Student: The target is a centromere-binding protein ParB C-terminal domain-containing protein from Nocardia: MGDRAERGARRPKRPADSTDILLSLPTELSERLESVIAYTYPHTGVKTKQQFIRAAILRACAEHEARFNDGDRWPAVPKPKGT

The starting binder is a nanobody, numbered sequentially rather than by an antibody scheme: DVQLQESGGGSVQAGGSLTLSCTASGLIFILIRGGWYRQAPGKERELIATIISDDIIAYKDSVQGRFIITRDNTGDNTKSTVTLQMNRLKPEDTAVYYCNTYSYNSVEETWGQGTRVTVSS

Backbone model:
Amino acid sequence: MGDRAERGARRPKRPADSTDILLSLPTELSERLESVIAYTYPHTGVKTKQQFIRAAILRACAEHEARFNDGDRWPAVPKPKGT
Amino acid sequence: DVQLQESGGGSVQAGGSLTLSCTASGLIFILIRGGWYRQAPGKERELIATIISDDIIAYKDSVQGRFIITRDNTGDNTKSTVTLQMNRLKPEDTAVYYCNTYSYNSVEETWGQGTRVTVSS
Repeated sequence: MGDRAERGARRPKRPADSTDILLSLPTELSERLESVIAYTYPHTGVKTKQQFIRAAILRACAEHEARFNDGDRWPAVPKPKGT
Repeated sequence: DVQLQESGGGSVQAGGSLTLSCTASGLIFILIRGGWYRQAPGKERELIATIISDDIIAYKDSVQGRFIITRDNTGDNTKSTVTLQMNRLKPEDTAVYYCNTYSYNSVEETWGQGTRVTVSS
């Protein structure tokens, strides 16, 4: 009846429109990343690992889309069964 | 936030040329990518050109060979610019043209206000 609406009315929690990813890096790569950020920041304005990694992922996705899908994004991958 | 400004739209007869420009604060078009979309009345917005580097560029078939996307890599690190040279324009190129990029400071895309291009027979 109105069960789902009542539970939906338990907002005001709005889910964040982001997800967290846990990433382990080899120590040498992590140190390299910190150095690149520090020395390129005056040119790029990118100050944090999070900013750098977001930009890198966005660029990599765009590059694959350009090379393999004429610049278009692919459809979302269907969610696995068993939600 | 990234601010995007398109310019260069206008009216032209078929066979003519126009150059669109989009300027963003910072090096966003170098760090991520530059892209141009268009939307004709009653149609879906479509990606027509994208540039990731001078060697990685993609065009929609309908504009391939007529449109040229370039990116300005000046030594000034306060701005970046992408340019769309549109040649041999056809009436079906009539649309509002938008530049677009992603923000590394948020999860949302950033769009310009658009610049209108009208191509008459």

Where do they meet?

Tutor: At the target's Pro42 to Val46, its helical stretch from Arg54 to Arg67, and its loop from Asp70 to Arg73. Every structure and effect here is computed, with no experiment to confirm it. Each round makes swaps in the template, the best binder so far.

Student: The first swap is valine 107 to histidine. This CDR3 valine only grazes the target's Asp17.

Tutor: The predicted effect is negative, and no reliable pose emerges. So faint a contact does little to explain why.

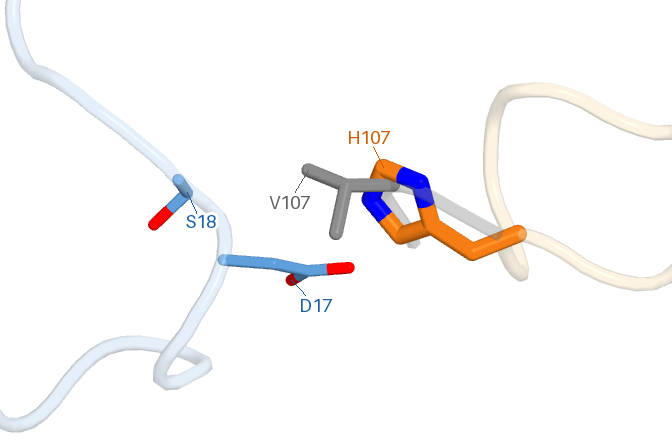
Valine 107 to histidine near Asp17 and Ser18, with the old side chain gray, the new one orange and target residues blue. Only one of the repeated predictions is pictured each time, with dashes for its possible hydrogen bonds; the description keeps to bonds found in a majority of the models.

Student: What about isoleucine 32 to phenylalanine with tyrosine 104 to phenylalanine? In CDR1, Ile32 lies against the target's Ala55 and Leu58. In CDR3, Tyr104 meets the target's Val46, Gln51 and Ala55, with a backbone hydrogen bond to Arg54.

Tutor: The pair scores below the template, and its placement is uncertain. A ring at 32 may crowd the helix, but either swap could be responsible.

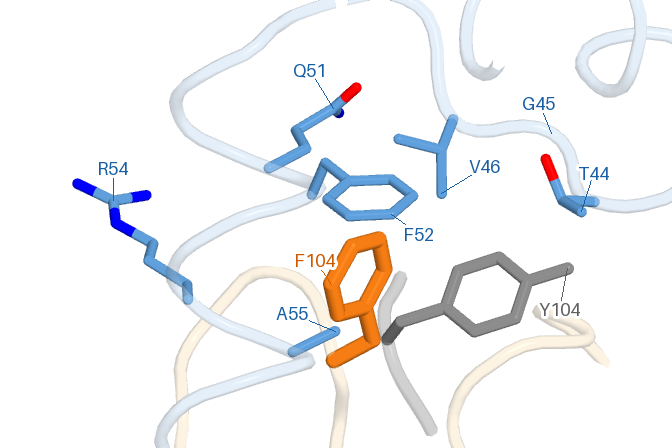
Tyrosine 104 to phenylalanine, with the target's Val46, Gln51, Arg54 and Ala55.

Student: Next come isoleucine 56 to tyrosine and tyrosine 102 to phenylalanine. Ile56, in CDR2, touches the target's Glu63 and Arg67; Tyr102, in CDR3, touches its Leu58.

Tutor: This variant is predicted to bind worse. Without a dependable pose, the added bulk at 56 is only a suspect.

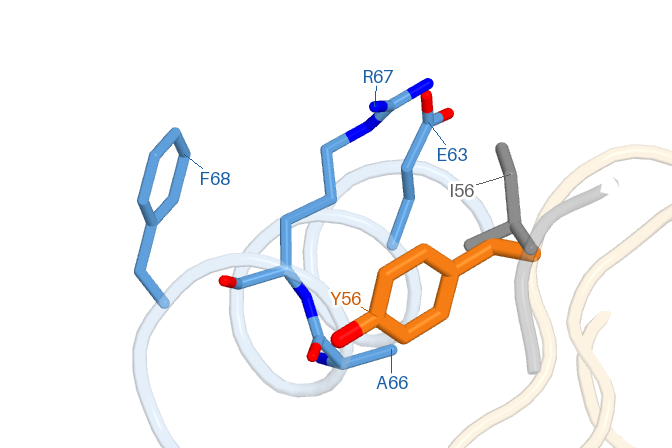
Isoleucine 56 to tyrosine, laid onto the earlier pose, near the target's Glu63 and Arg67.

Student: And isoleucine 28 to phenylalanine with tyrosine 102 to glutamine? Ile28, in CDR1, has no lasting contact, while Tyr102 rests on the target's Leu58.

Tutor: Together they are predicted to stabilize the complex greatly, and this becomes the template. Phe28 covers the target's Pro42, His43, Thr44 and Gly45, and Gln102 still meets Leu58. The pose shifts: the binder's Ile30 replaces its Leu31 against Thr44, Ile32 reaches Arg59, and Asn77 bonds to the His43 backbone, while Ile30 and Ile52 lose their backbone hydrogen bonds with Arg59. The ring plausibly buries an unused surface, though the swaps share the credit.

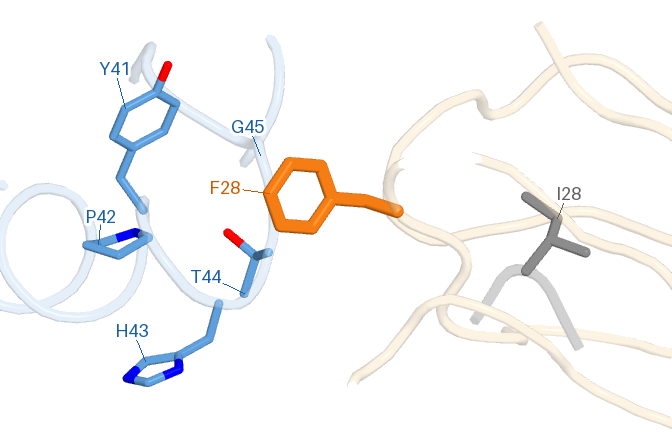
Isoleucine 28 to phenylalanine, the old binder laid onto the new pose, beside the target's Pro42 to Gly45.

Student: How does threonine 50 to valine fare? This CDR2 threonine just brushes the target's Ala66 and Gly71.

Tutor: It is superior by the score and is carried forward. Valine brushes the same residues, so contacts don't explain the gain. Trading a hydroxyl for a methyl may suit a spot beside nonpolar alanine.

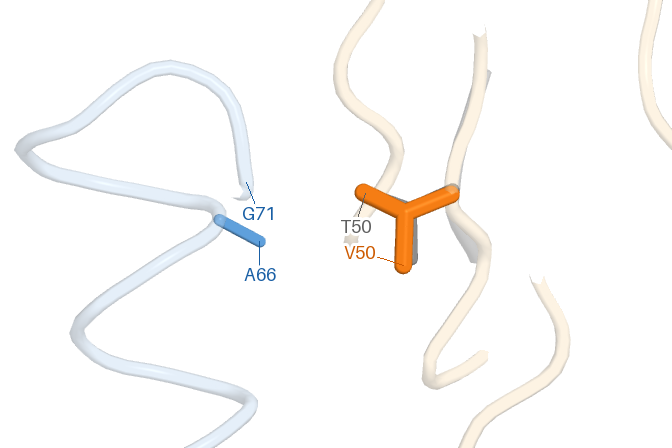
Threonine 50 to valine, near the target's Ala66 and Gly71.

Student: Now isoleucine 32 to valine and valine 107 to leucine. In this pose, Ile32 contacts the target's Ala55, Leu58 and Arg59, and Val107 its Arg54, Ala55 and Leu58.

Tutor: They are predicted to destabilize the complex. Both new side chains lose Ala55 while keeping their other partners. That suggests shape matters on this helix face, beyond simply being hydrophobic.

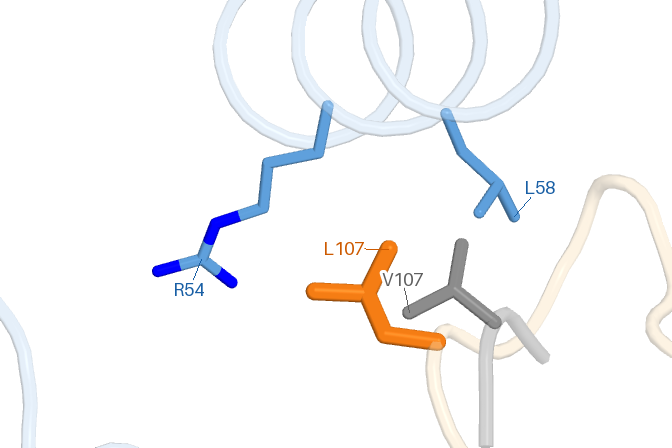
Valine 107 to leucine, the old binder laid onto the new pose, by the target's Arg54 and Leu58.

Student: What happens with phenylalanine 28 to tyrosine, where the ring spans the target's Pro42 to Gly45?

Tutor: The predicted effect is about neutral, so Phe28 stays. Tyr28 lies on His43, Thr44 and Gly45 and hydrogen-bonds to the Pro42 backbone. That bond may only repay the cost of pulling the hydroxyl out of water.

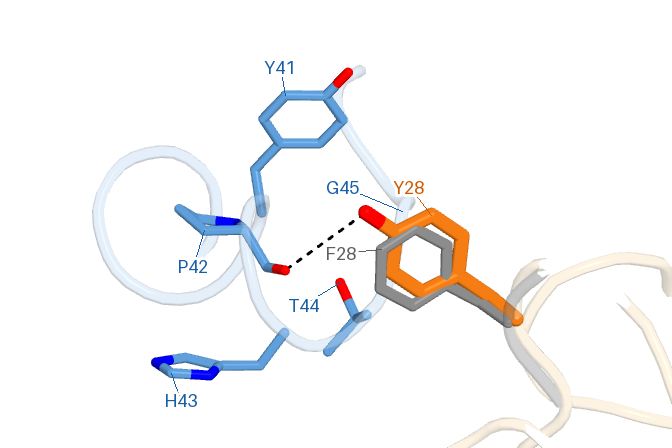
Phenylalanine 28 to tyrosine, alongside the target's Pro42 to Gly45.

Student: Take valine 50 to isoleucine with alanine 58 to arginine. Val50 skims the target's Ala66 and Gly71; Ala58, also in CDR2, sits against its Ala66 and Asp70.

Tutor: The result scores far below the template and has no trustworthy pose. Arginine could in principle pair with Asp70, but there may be too little room to enlarge these side chains.

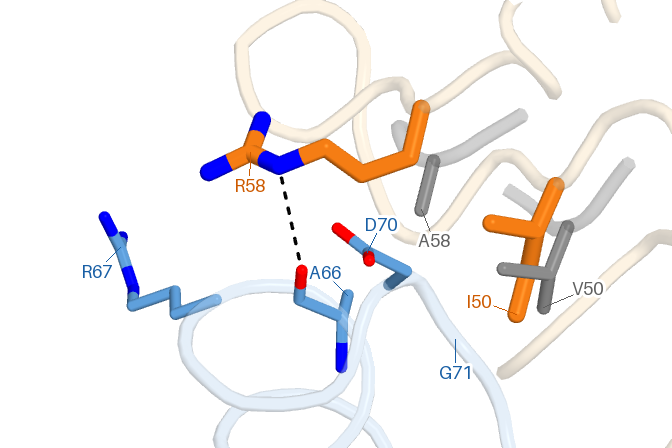
Alanine 58 to arginine and valine 50 to isoleucine, near the target's Ala66, Asp70 and Gly71.

Student: And alanine 58 to valine alone, at that contact with the target's Ala66 and Asp70?

Tutor: It is inferior by the score. Val58 keeps both partners, but the binder's Ile52 loses the target's Glu63. Even this modest branching may wedge CDR2 away from the helix.

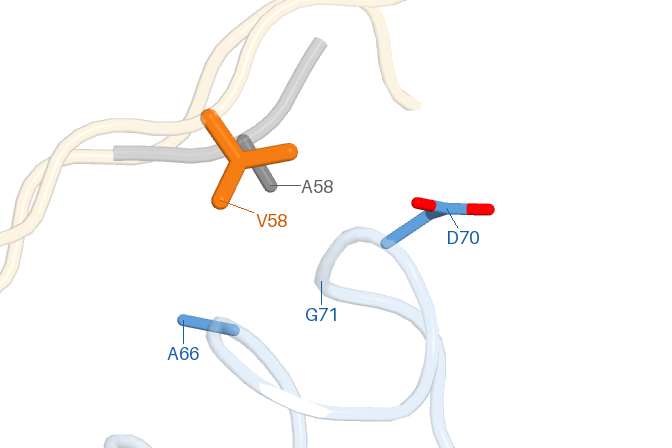
Alanine 58 to valine, with the target's Ala66, Asp70 and Gly71.

Student: Then isoleucine 56 to tyrosine with tyrosine 104 to histidine? Ile56 adjoins the target's Glu63 and Arg67, and Tyr104 now lies among its Thr44, Val46, Phe52 and Ala55.

Tutor: The predicted effect is strongly negative, with no clear pose. Histidine may be too polar for that largely nonpolar patch. Tyr56 has also appeared in both this and an earlier losing pair, though never alone.

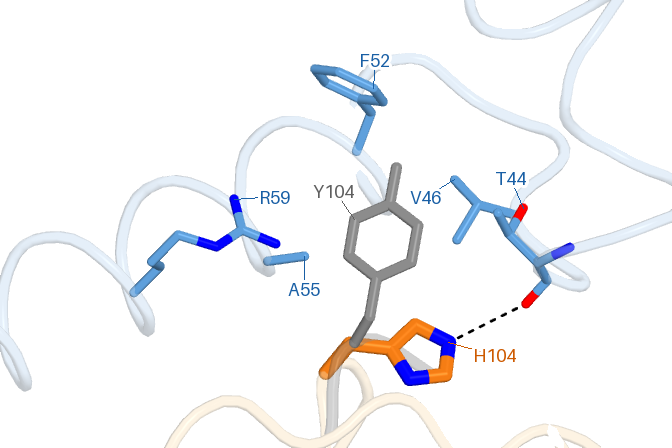
Tyrosine 104 to histidine, amid the target's Thr44, Val46, Phe52 and Ala55.

Student: Suppose we combine alanine 58 to phenylalanine with tyrosine 104 to phenylalanine. Ala58 meets the target's Ala66 and Asp70, and Tyr104 the patch just described.

Tutor: That design is predicted to bind much worse. Phe104 retains the tyrosine's partners, whereas Phe58 leaves Ala66 and lies on Asp70 and Gly71. Crowding at 58 would fit the valine result, although the lost hydroxyl could contribute.

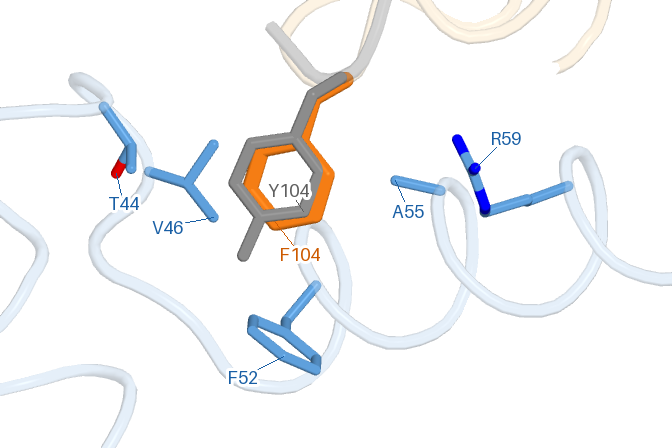
Tyrosine 104 to phenylalanine, by the target's Thr44, Val46, Phe52 and Ala55.

Student: What of tyrosine 104 to isoleucine with asparagine 105 to glutamine? Tyr104 occupies that same patch, and its CDR3 neighbor Asn105 hydrogen-bonds to the backbone of the target's Thr44.

Tutor: The predicted effect is positive, giving a new template. Ile104 touches only Ala55, and Gln105 preserves the Thr44 bond. With less contact, the gain has no obvious explanation; perhaps a smaller residue and a longer amide let the loop settle more comfortably.

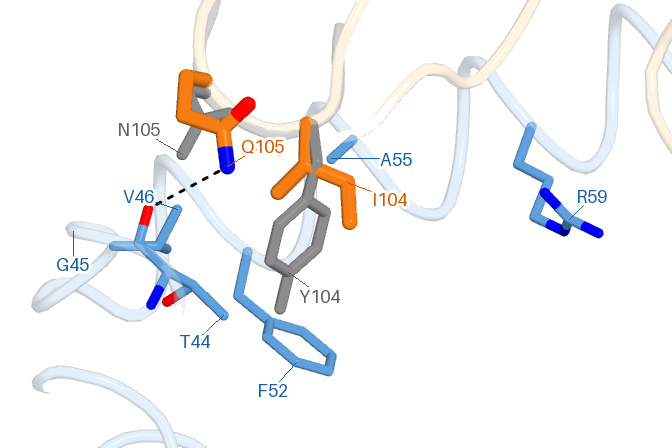
Tyrosine 104 to isoleucine and asparagine 105 to glutamine, near the target's Thr44, Val46 and Ala55.

Student: Next, arginine 33 to valine and glutamate 108 to tryptophan. Arg33, in CDR1, leans on the target's Ala62; Glu108, in CDR3, has no consistent partner.

Tutor: This scores below the template. Val33 touches the target's Leu58 instead of Ala62, and Trp108 finds its Pro15, outside the main site. Those contacts may not make up for losing arginine's long reach.

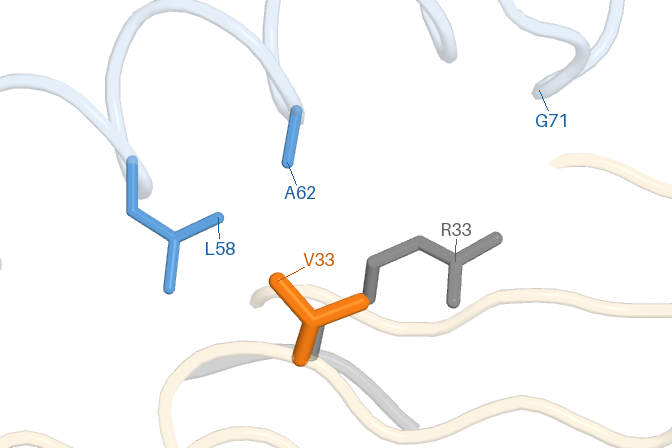
Arginine 33 to valine, with the target's Leu58 and Ala62.

Student: How about valine 50 to threonine with alanine 58 to serine? Val50 lightly touches the target's Ala66 and Gly71, and Ala58 rests on its Ala66 and Asp70.

Tutor: The pair is predicted to destabilize the complex. Those contacts persist, and Ser58 adds hydrogen bonds to the Asp70 and Gly71 backbone. Elsewhere, the binder's Ile104 gains the target's Val46, while Val107 loses Ala55. Undoing the favorable valine may account for the decline, so serine's own effect is unclear.

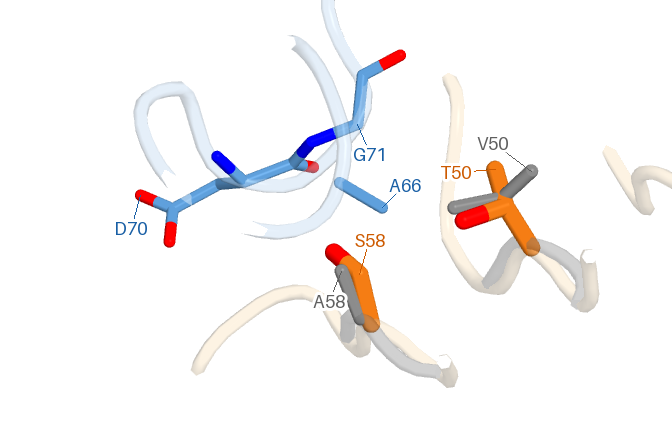
Alanine 58 to serine and valine 50 to threonine, beside the target's Ala66, Asp70 and Gly71.

Student: And serine 53 to glycine, at a CDR2 position with no regular target contact?

Tutor: It is predicted to bind worse. Gly53 just grazes the target's Arg59, and the binder's Arg33 loses Ala62. Glycine's flexibility may loosen a loop that supports neighboring contacts.

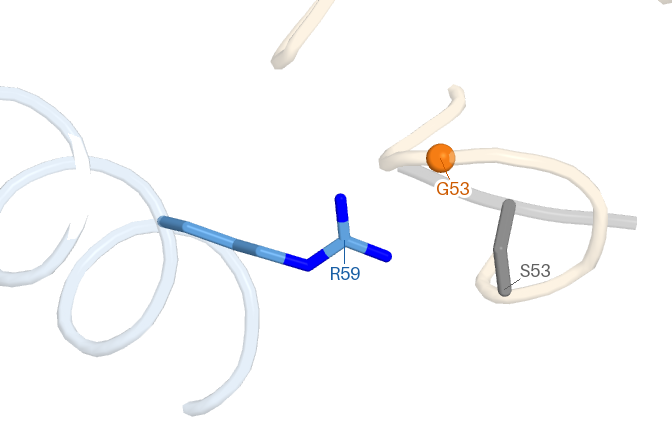
Serine 53 to glycine, near the target's Arg59.

Student: Consider isoleucine 52 to phenylalanine with glutamate 108 to lysine. Ile52, in CDR2, presses on the target's Ala62 and Glu63, while Glu108 has no steady partner.

Tutor: That is far inferior by the score, and the pose is unresolved. The ring may not fit against the helix, or the charge reversal may be unwelcome near an arginine-rich target.

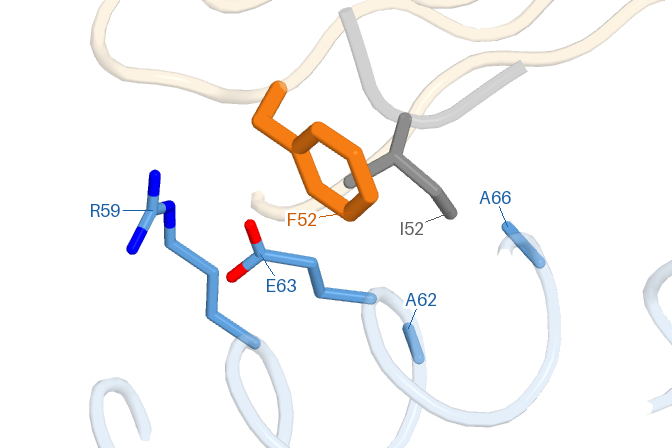
Isoleucine 52 to phenylalanine, by the target's Arg59, Ala62, Glu63 and Ala66.

Student: What about phenylalanine 28 to isoleucine with glutamine 105 to serine? Phe28 covers the target's Pro42 to Gly45, and Gln105 bonds to its Thr44 backbone.

Tutor: The predicted effect is sharply negative. Ile28 reaches only Thr44, and Ser105 skims Thr44 to Val46 without the bond. The binder's Ile104 moves from the target's Ala55 to Thr44 and Val46, and Arg33 loses Ala62. Both swaps probably weaken the hold on the Thr44 region, in unknown proportion.

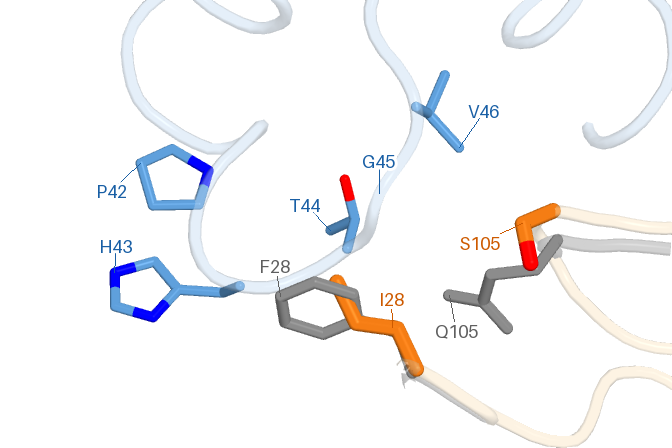
Phenylalanine 28 to isoleucine and glutamine 105 to serine, along the target's Pro42 to Val46.

Student: And arginine 33 to tryptophan with isoleucine 52 to leucine? Both original residues touch the target's Ala62, and Ile52 also meets its Glu63.

Tutor: The variant scores far below the template, with no convincing pose. A bulky indole and altered branching may be hard to fit around the same alanine.

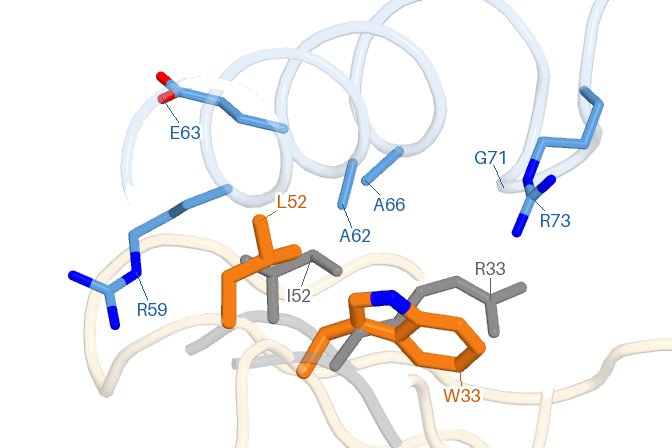
Isoleucine 52 to leucine and arginine 33 to tryptophan, near the target's Ala62 and Glu63.

Student: Which design comes out best overall?

Tutor: The template carrying Phe28, Val50, Gln102, Ile104 and Gln105. It is predicted to bind far better than the start, with moderate confidence in its interface: DVQLQESGGGSVQAGGSLTLSCTASGLFFILIRGGWYRQAPGKERELIAVIISDDIIAYKDSVQGRFIITRDNTGDNTKSTVTLQMNRLKPEDTAVYYCNTQSIQSVEETWGQGTRVTVSS

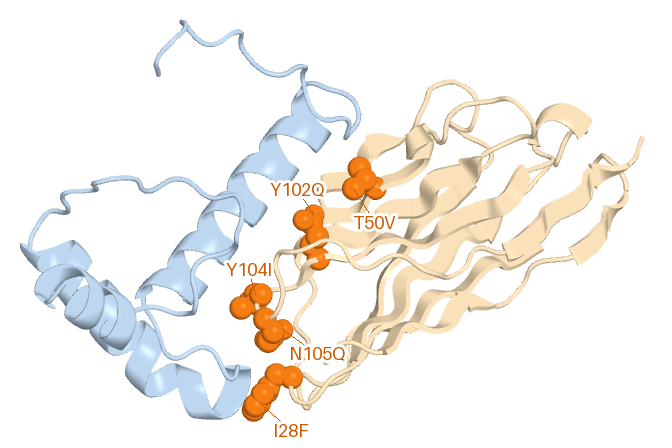
The final complex, target pale blue and binder pale orange, with side chains that differ from the start as orange spheres.

Student: So what does this target want from a binder?

Tutor: Around the target's Pro42 to Gly45, the predictions favor an aromatic ring at binder position 28, phenylalanine or tyrosine alike, with the amides of Asn77 and Gln105 bonding to the target backbone. On the helix near Ala55 and Leu58, they favor the binder's branched Ile32, Ile104 and Val107, alongside Gln102. Farther along, the binder's Arg33, Ile52 and Ile56 cover the target's Ala62, Glu63 and Arg67, and Glu109 forms a salt bridge with Arg73. Several of these preferences rest on paired swaps, and Asn77 and Glu109 are never varied.

Single swaps give the clearest advice: the predictions favor valine over threonine at 50, alanine over valine at 58, serine over glycine at 53 and, in the starting design, valine over histidine at 107. More tentatively, they argue against large rings at 32, 33, 52, 56 and 58, and against assuming that an extra hydrogen bond brings a gain.